Interface mutations in a minibinder against a phage protein

The binder covered one face of a long helix in the target, a phage protein. This surface began at a basic N-terminal stretch bearing a tryptophan and continued along a stripe rich in leucine and isoleucine, bordered by polar side chains and interrupted by a histidine. All structures and binding changes were computed predictions, not laboratory measurements.

Target sequence: MNKRIKKKWSRIERLENKVAQLTAENILLTDALRNHADNIRDLDDIVKRNAQATNSRFDKLEKQVANGNTKKPFWKR

Starting binder sequence: SIEDLSDDEQLQEDRIAQNRIISAAQGLIKVLKSDLAALEATAGYPGETYDNLKSRILKFIKEIEEAIAELKDVMQ

The 76-residue binder laid two helices against the target. Its first helix ran from target W9 to I40, a loop placed binder Y45 against target I40, L43 and D44, and its second helix returned toward target K8. Each step below was compared with the parent sequence, meaning the best design up to that point. All mutations were in the binder.

Step 1 made Y50→N in the second helix, where the tyrosine only grazed target H36. The variant scored below the parent sequence and could not be placed reliably on the target. So marginal a contact did not explain the loss; the ring may have supported the binder's own fold.

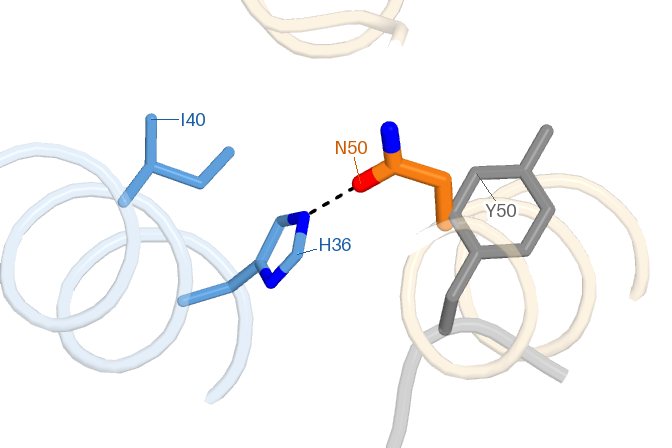
Y50→N near target H36 and I40, with the old side chain in gray, the new one in orange and target residues in blue. Each close-up shows one of several predicted models, with close polar atoms joined by dashes; the discussion ignores those that don't recur across predictions.

Step 2 combined L53→S + E63→D in the second helix. L53 had rested against target A32, L33 and H36, and E63 had formed a salt bridge with target K18. The pair was predicted to be harmful, and the binding arrangement became uncertain. Lost hydrophobic packing or the shorter reach of aspartate could have been responsible.

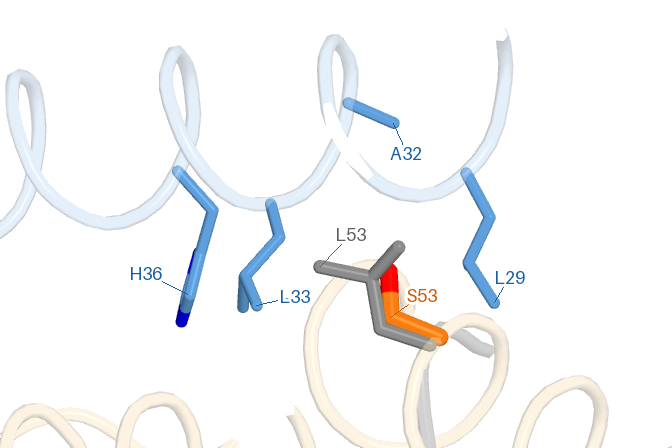
L53→S with target L29, A32, L33 and H36, the variant superimposed on the parent's pose.

In step 3, Q10→Y replaced a first-helix glutamine that lightly brushed target I5 and W9. The mutation was predicted to be harmless but brought no advantage, and it was not kept. The tyrosine lay against target M1, I5 and W9, and binder L71 reached target I12, so a more extensive interface did not necessarily score higher.

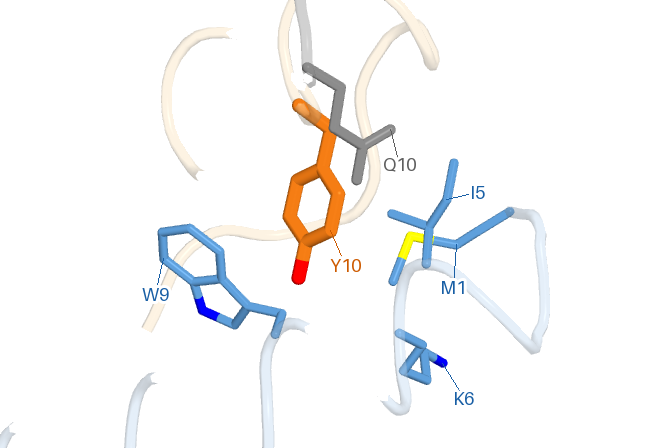
Q10→Y with target M1, I5, K6 and W9, the parent binder superimposed on the new pose.

Step 4 introduced L39→D late in the first helix, at a leucine that contacted target L33. This variant was predicted to bind more weakly, and no dependable model of the complex emerged. A carboxylate is costly to remove from water and probably made a poor partner for the target leucine.

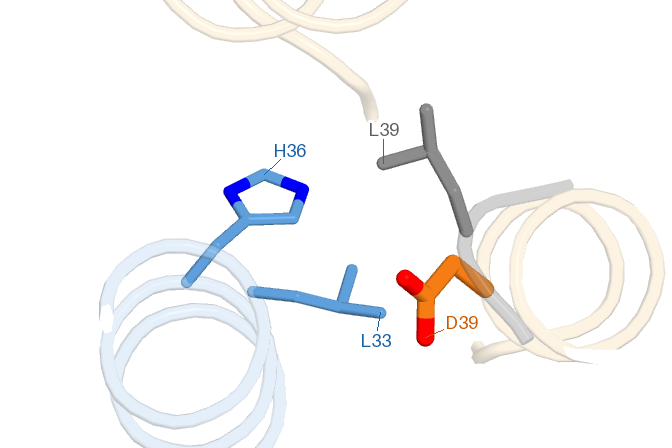
L39→D beside target L33 and H36, the variant overlaid on the parent's pose.

Step 5 tested I21→L in the first helix, where isoleucine sat against target I12, L15 and E16. The variant scored above the parent sequence and replaced it. Leucine met target E16 and V19, a little farther along the helix, and binder E70 gained a salt bridge to target R11. Moving the side-chain branch away from the backbone may have improved the fit, and leucine also generally favors helices more than isoleucine does.

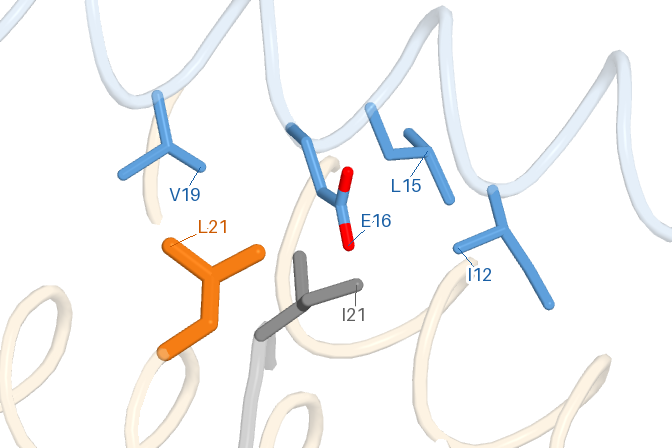
I21→L among target I12, L15, E16 and V19.

In step 6, L39→R exchanged the leucine facing target L33 for arginine. Predicted binding was much weaker, with no well-defined placement of the binder. Since both a negative and a positive charge had fared poorly here, the position appeared to need a nonpolar side chain.

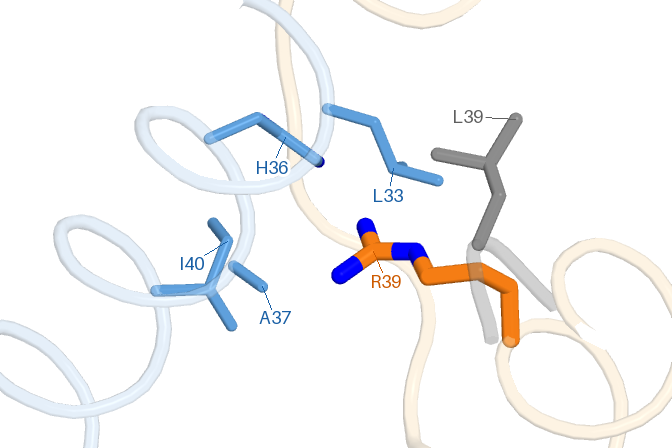
L39→R near target L33, H36, A37 and I40.

Step 7 made L53→A + R56→M, one turn apart in the second helix. L53 had covered target A32, L33 and H36, while R56 had lain along target L29. The variant scored far below the parent sequence, and its contacts could not be assigned with confidence. Alanine may have left a cavity, although the loss of the arginine could also have contributed.

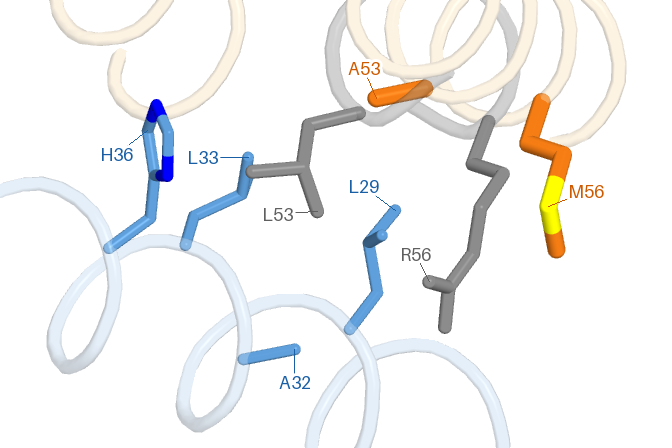
L53→A + R56→M opposite target L29, A32, L33 and H36.

Step 8 placed V74→Y at the end of the second helix. The valine had touched target K8, R11 and I12, with a backbone hydrogen bond to K8. The mutation was predicted to be harmful. Tyrosine hydrogen-bonded to the backbone of target R4 and K8 and stayed against K8 and R11, but no longer met I12. Binder L21 and L28 gained contacts with target L15 and L22, respectively. These additions perhaps failed to compensate for the compact fit of valine.

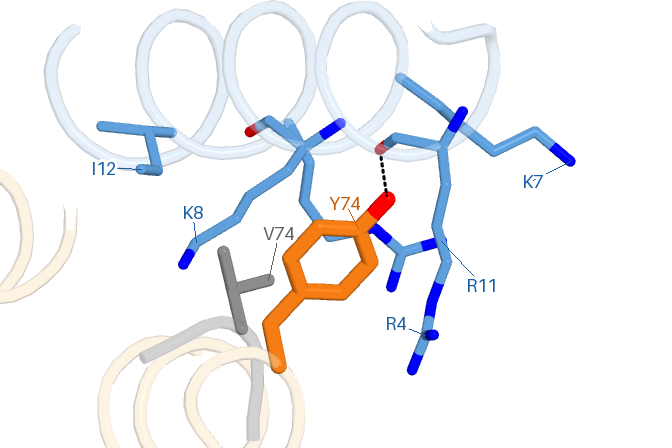
V74→Y with target R4, K7, K8, R11 and I12.

Step 9 examined R56→F, at the arginine lying along target L29. It scored below the parent sequence and gave no trustworthy bound structure. Although its target partner was hydrophobic, this position may have suited a flexible chain with a charged tip better than a rigid ring. That reading also fit the methionine-containing variant of step 7.

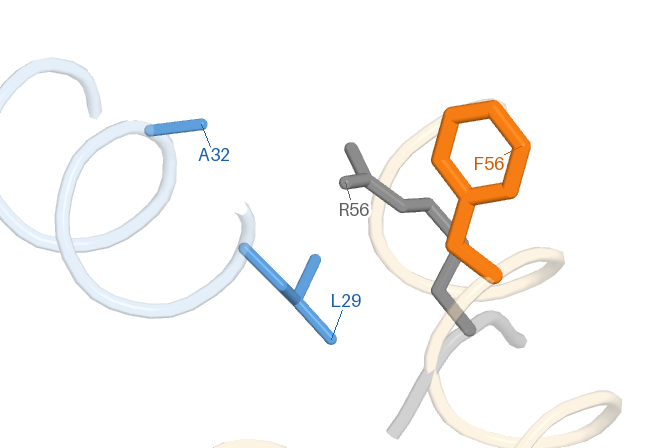
R56→F beside target L29 and A32.

In step 10, T42→G + Y50→L altered both sides of the binder's connecting loop. T42 had hydrogen-bonded to target H36 and nestled against H36 and I40, whereas Y50 had scarcely reached H36. The pair was predicted to be very harmful and left the binder's position unresolved. Glycine removed the hydroxyl and may have loosened the helix, but replacing Y50 had already been unfavorable, so neither mutation could be singled out.

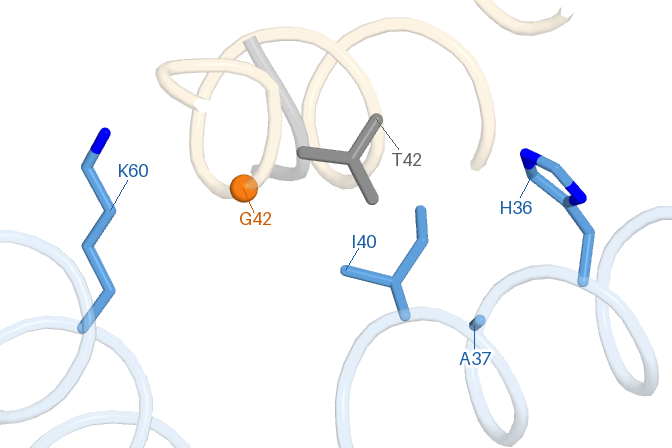
T42→G near target H36, A37 and I40.

Step 11 combined F60→Q + V74→R in the second helix. F60 had spanned target L22, E25 and L29, and V74 had adjoined target K8, R11 and I12. The variant was predicted to bind more weakly and had no reliable docked arrangement. Arginine may have been repelled by the basic target residues, or glutamine may have been a poor match for the leucines.

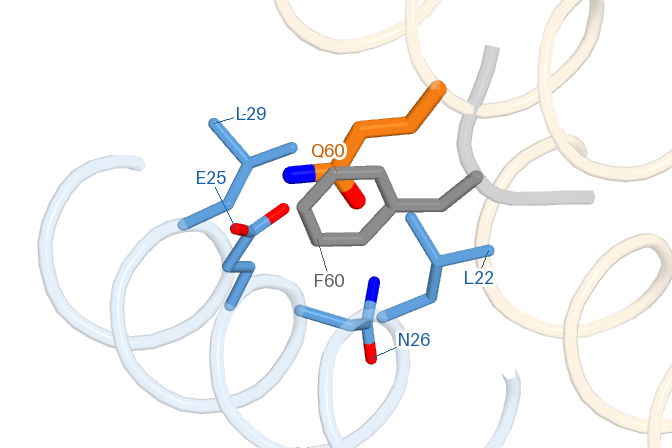
F60→Q with target L22, E25, N26 and L29.

Step 12 made D73→E, lengthening a second-helix side chain that formed a salt bridge with target R11. The result scored below the parent sequence. Glutamate kept no consistent contact with the target despite carrying the same charge, which suggested that the bridge depended on the shorter geometry of aspartate.

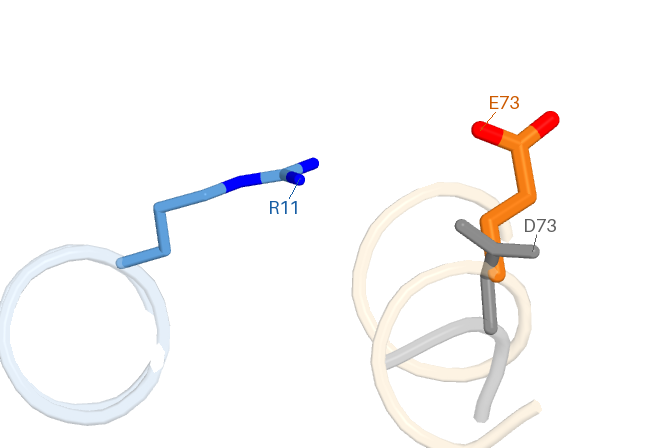
D73→E beside target R11.

Step 13 introduced D35→T + L39→W in the first helix. Both original residues had contacted target L33, and D35 had also hydrogen-bonded to target T30. Binding was predicted to be much weaker, and the complex could not be modelled with confidence. Tryptophan may have been too bulky, consistent with a preference for leucine at binder position 39, but removal of the aspartate was another possible cause.

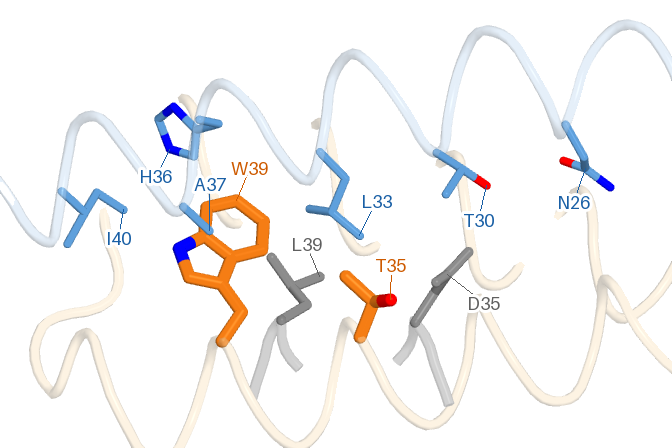
D35→T + L39→W along target N26, T30, L33, H36, A37 and I40.

In step 14, F60→T put a small, branched residue in place of the ring spanning target L22, E25 and L29. The variant scored far above the parent sequence and was carried forward. Threonine touched only target L29, but binder R56 gained a salt bridge to target E25, binder L28 a backbone hydrogen bond to target N26, and binder D35 packing against target T30. Binder L53 lost its contact with target L33. Removing the ring may have let the helices settle and given the arginine access to the glutamate. The longer glutamine of step 11 might not have done so, or V74→R might have masked its effect.

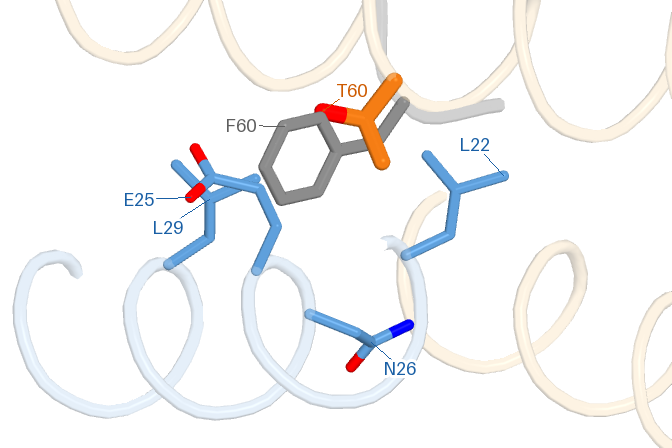
F60→T opposite target L22, E25, N26 and L29.

Step 15 tested D14→E + A67→L, one mutation in each helix. D14 had leaned on target W9, and A67 had been just within reach of target L15. The variant scored about level with the parent sequence and was not retained. Binder E14 met target K8, W9 and I12, and binder L67 met target L15, K18 and V19; binder Q10 and A17 also gained target I5 and W9, respectively. Losses may have offset these gains, as binder I57 left target L29, and binder E63 lost both target L22 and its salt bridge to target K18.

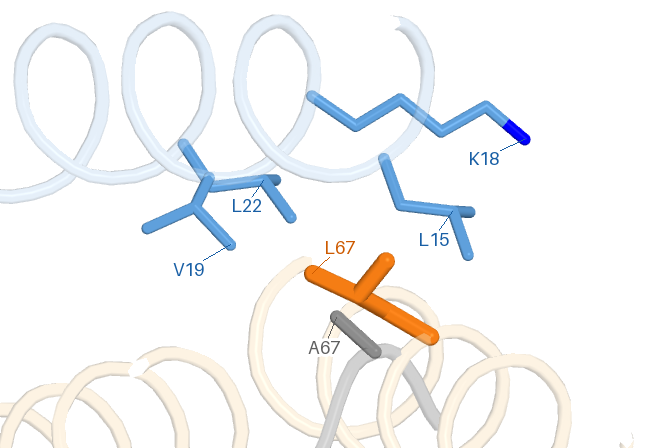
A67→L among target L15, K18, V19 and L22.

Step 16 made T42→I at the end of the first helix, where threonine hydrogen-bonded to target H36 and touched H36 and I40. The mutation was predicted to be very harmful. Isoleucine contacted target A37 and I40 but not H36, and binder Y45 no longer rested against target D44. Together with step 10, this suggested that the hydroxyl helped position this end of the binder in a way that hydrophobic bulk could not.

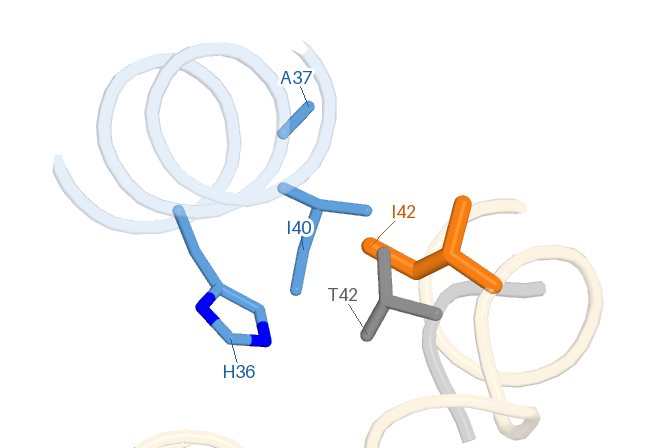
T42→I beside target H36, A37 and I40.

Step 17 combined D14→I + I64→N, at a first-helix residue touching target W9 and a second-helix residue touching target L22. The variant was predicted to bind more tightly and became the parent sequence. Binder I14 lay against target K8 and W9, while binder N64 preserved the contact with target L22. Binder I2 also reached target W9, and binder D7 and Q10 reached target I5, although binder E70 lost its bridge to target R11. A nonpolar neighbor plausibly suited the tryptophan better than either acidic residue had, but neither mutation was tested alone.

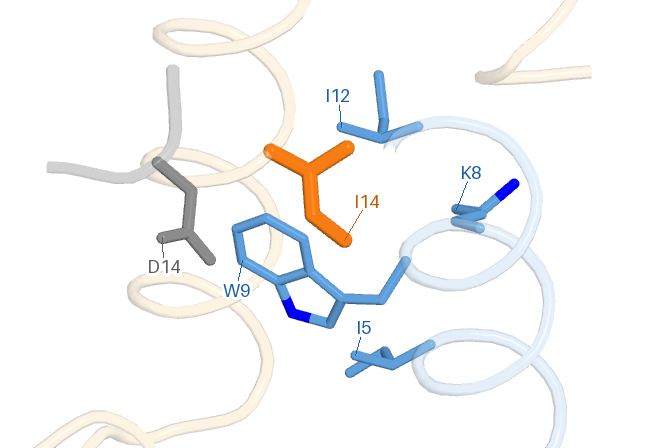
D14→I with target I5, K8, W9 and I12.

In step 18, D7→S + L11→V shortened two side chains early in the first helix. Both had contacted target I5, and L11 had also reached target K8. The pair was predicted to be harmless, with no gain, and the parent sequence was kept. Serine only skimmed target N2 and I5, valine retained I5 alone, and binder E13 lost target W9. The lost contacts, all near the edge of the interface, apparently contributed little.

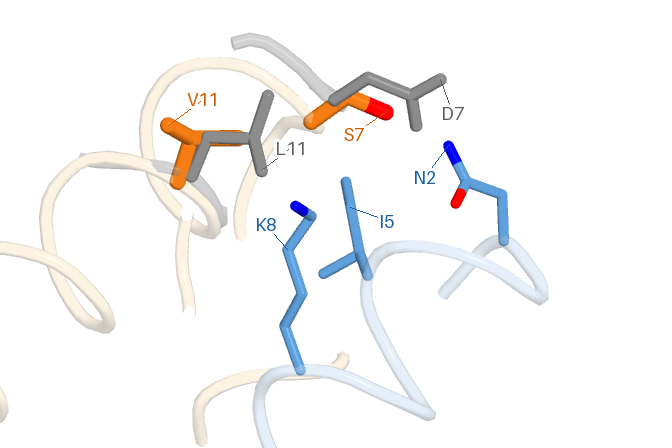
D7→S + L11→V near target N2, I5 and K8.

The best design overall came from step 17 and carried D14→I + I21→L + F60→T + I64→N. It scored far above the starting design, and its interface was predicted with confidence.

Final binder sequence: SIEDLSDDEQLQEIRIAQNRLISAAQGLIKVLKSDLAALEATAGYPGETYDNLKSRILKTIKENEEAIAELKDVMQ

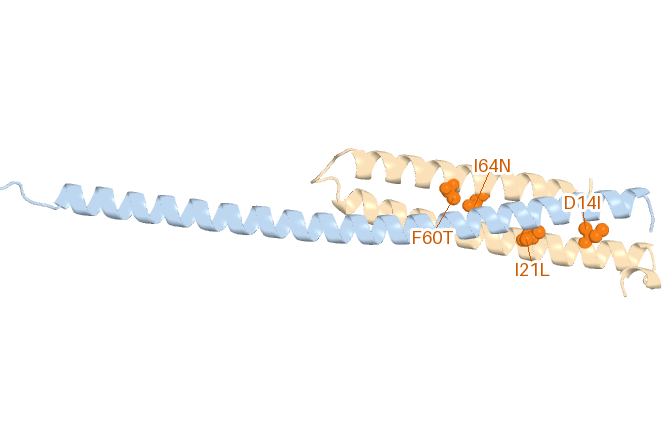
The final complex, with the target in pale blue, the binder in pale orange and side chains that differ from the start as orange spheres.

Taken together, the predictions favored medium-sized aliphatic side chains along the target's hydrophobic stripe: binder L21 against target E16 and V19, binder L39 against target L33 and, on evidence from paired mutations only, binder L53 against target A32 and H36. At binder position 60 they strongly preferred threonine to phenylalanine, even though it touched less of the target. Binder I14 beside target W9 and binder N64 beside target L22 were favored as a pair. Along the border of the stripe they favored polar groups of suitable reach, namely binder T42 hydrogen-bonded to target H36, binder D73 bridged to target R11, and binder R56 lying across target L29 to reach E25.

The predictions disfavored charge at binder position 39, loss of the hydroxyl at 42, an aromatic ring at 56 or 74, a longer acid at 73, and replacement of binder Y50 despite its slight contact. Adding or trimming contacts at binder positions 7, 10 and 11 made little difference. In these models, the target rewarded side chains of the right size and polarity more than it rewarded additional contact.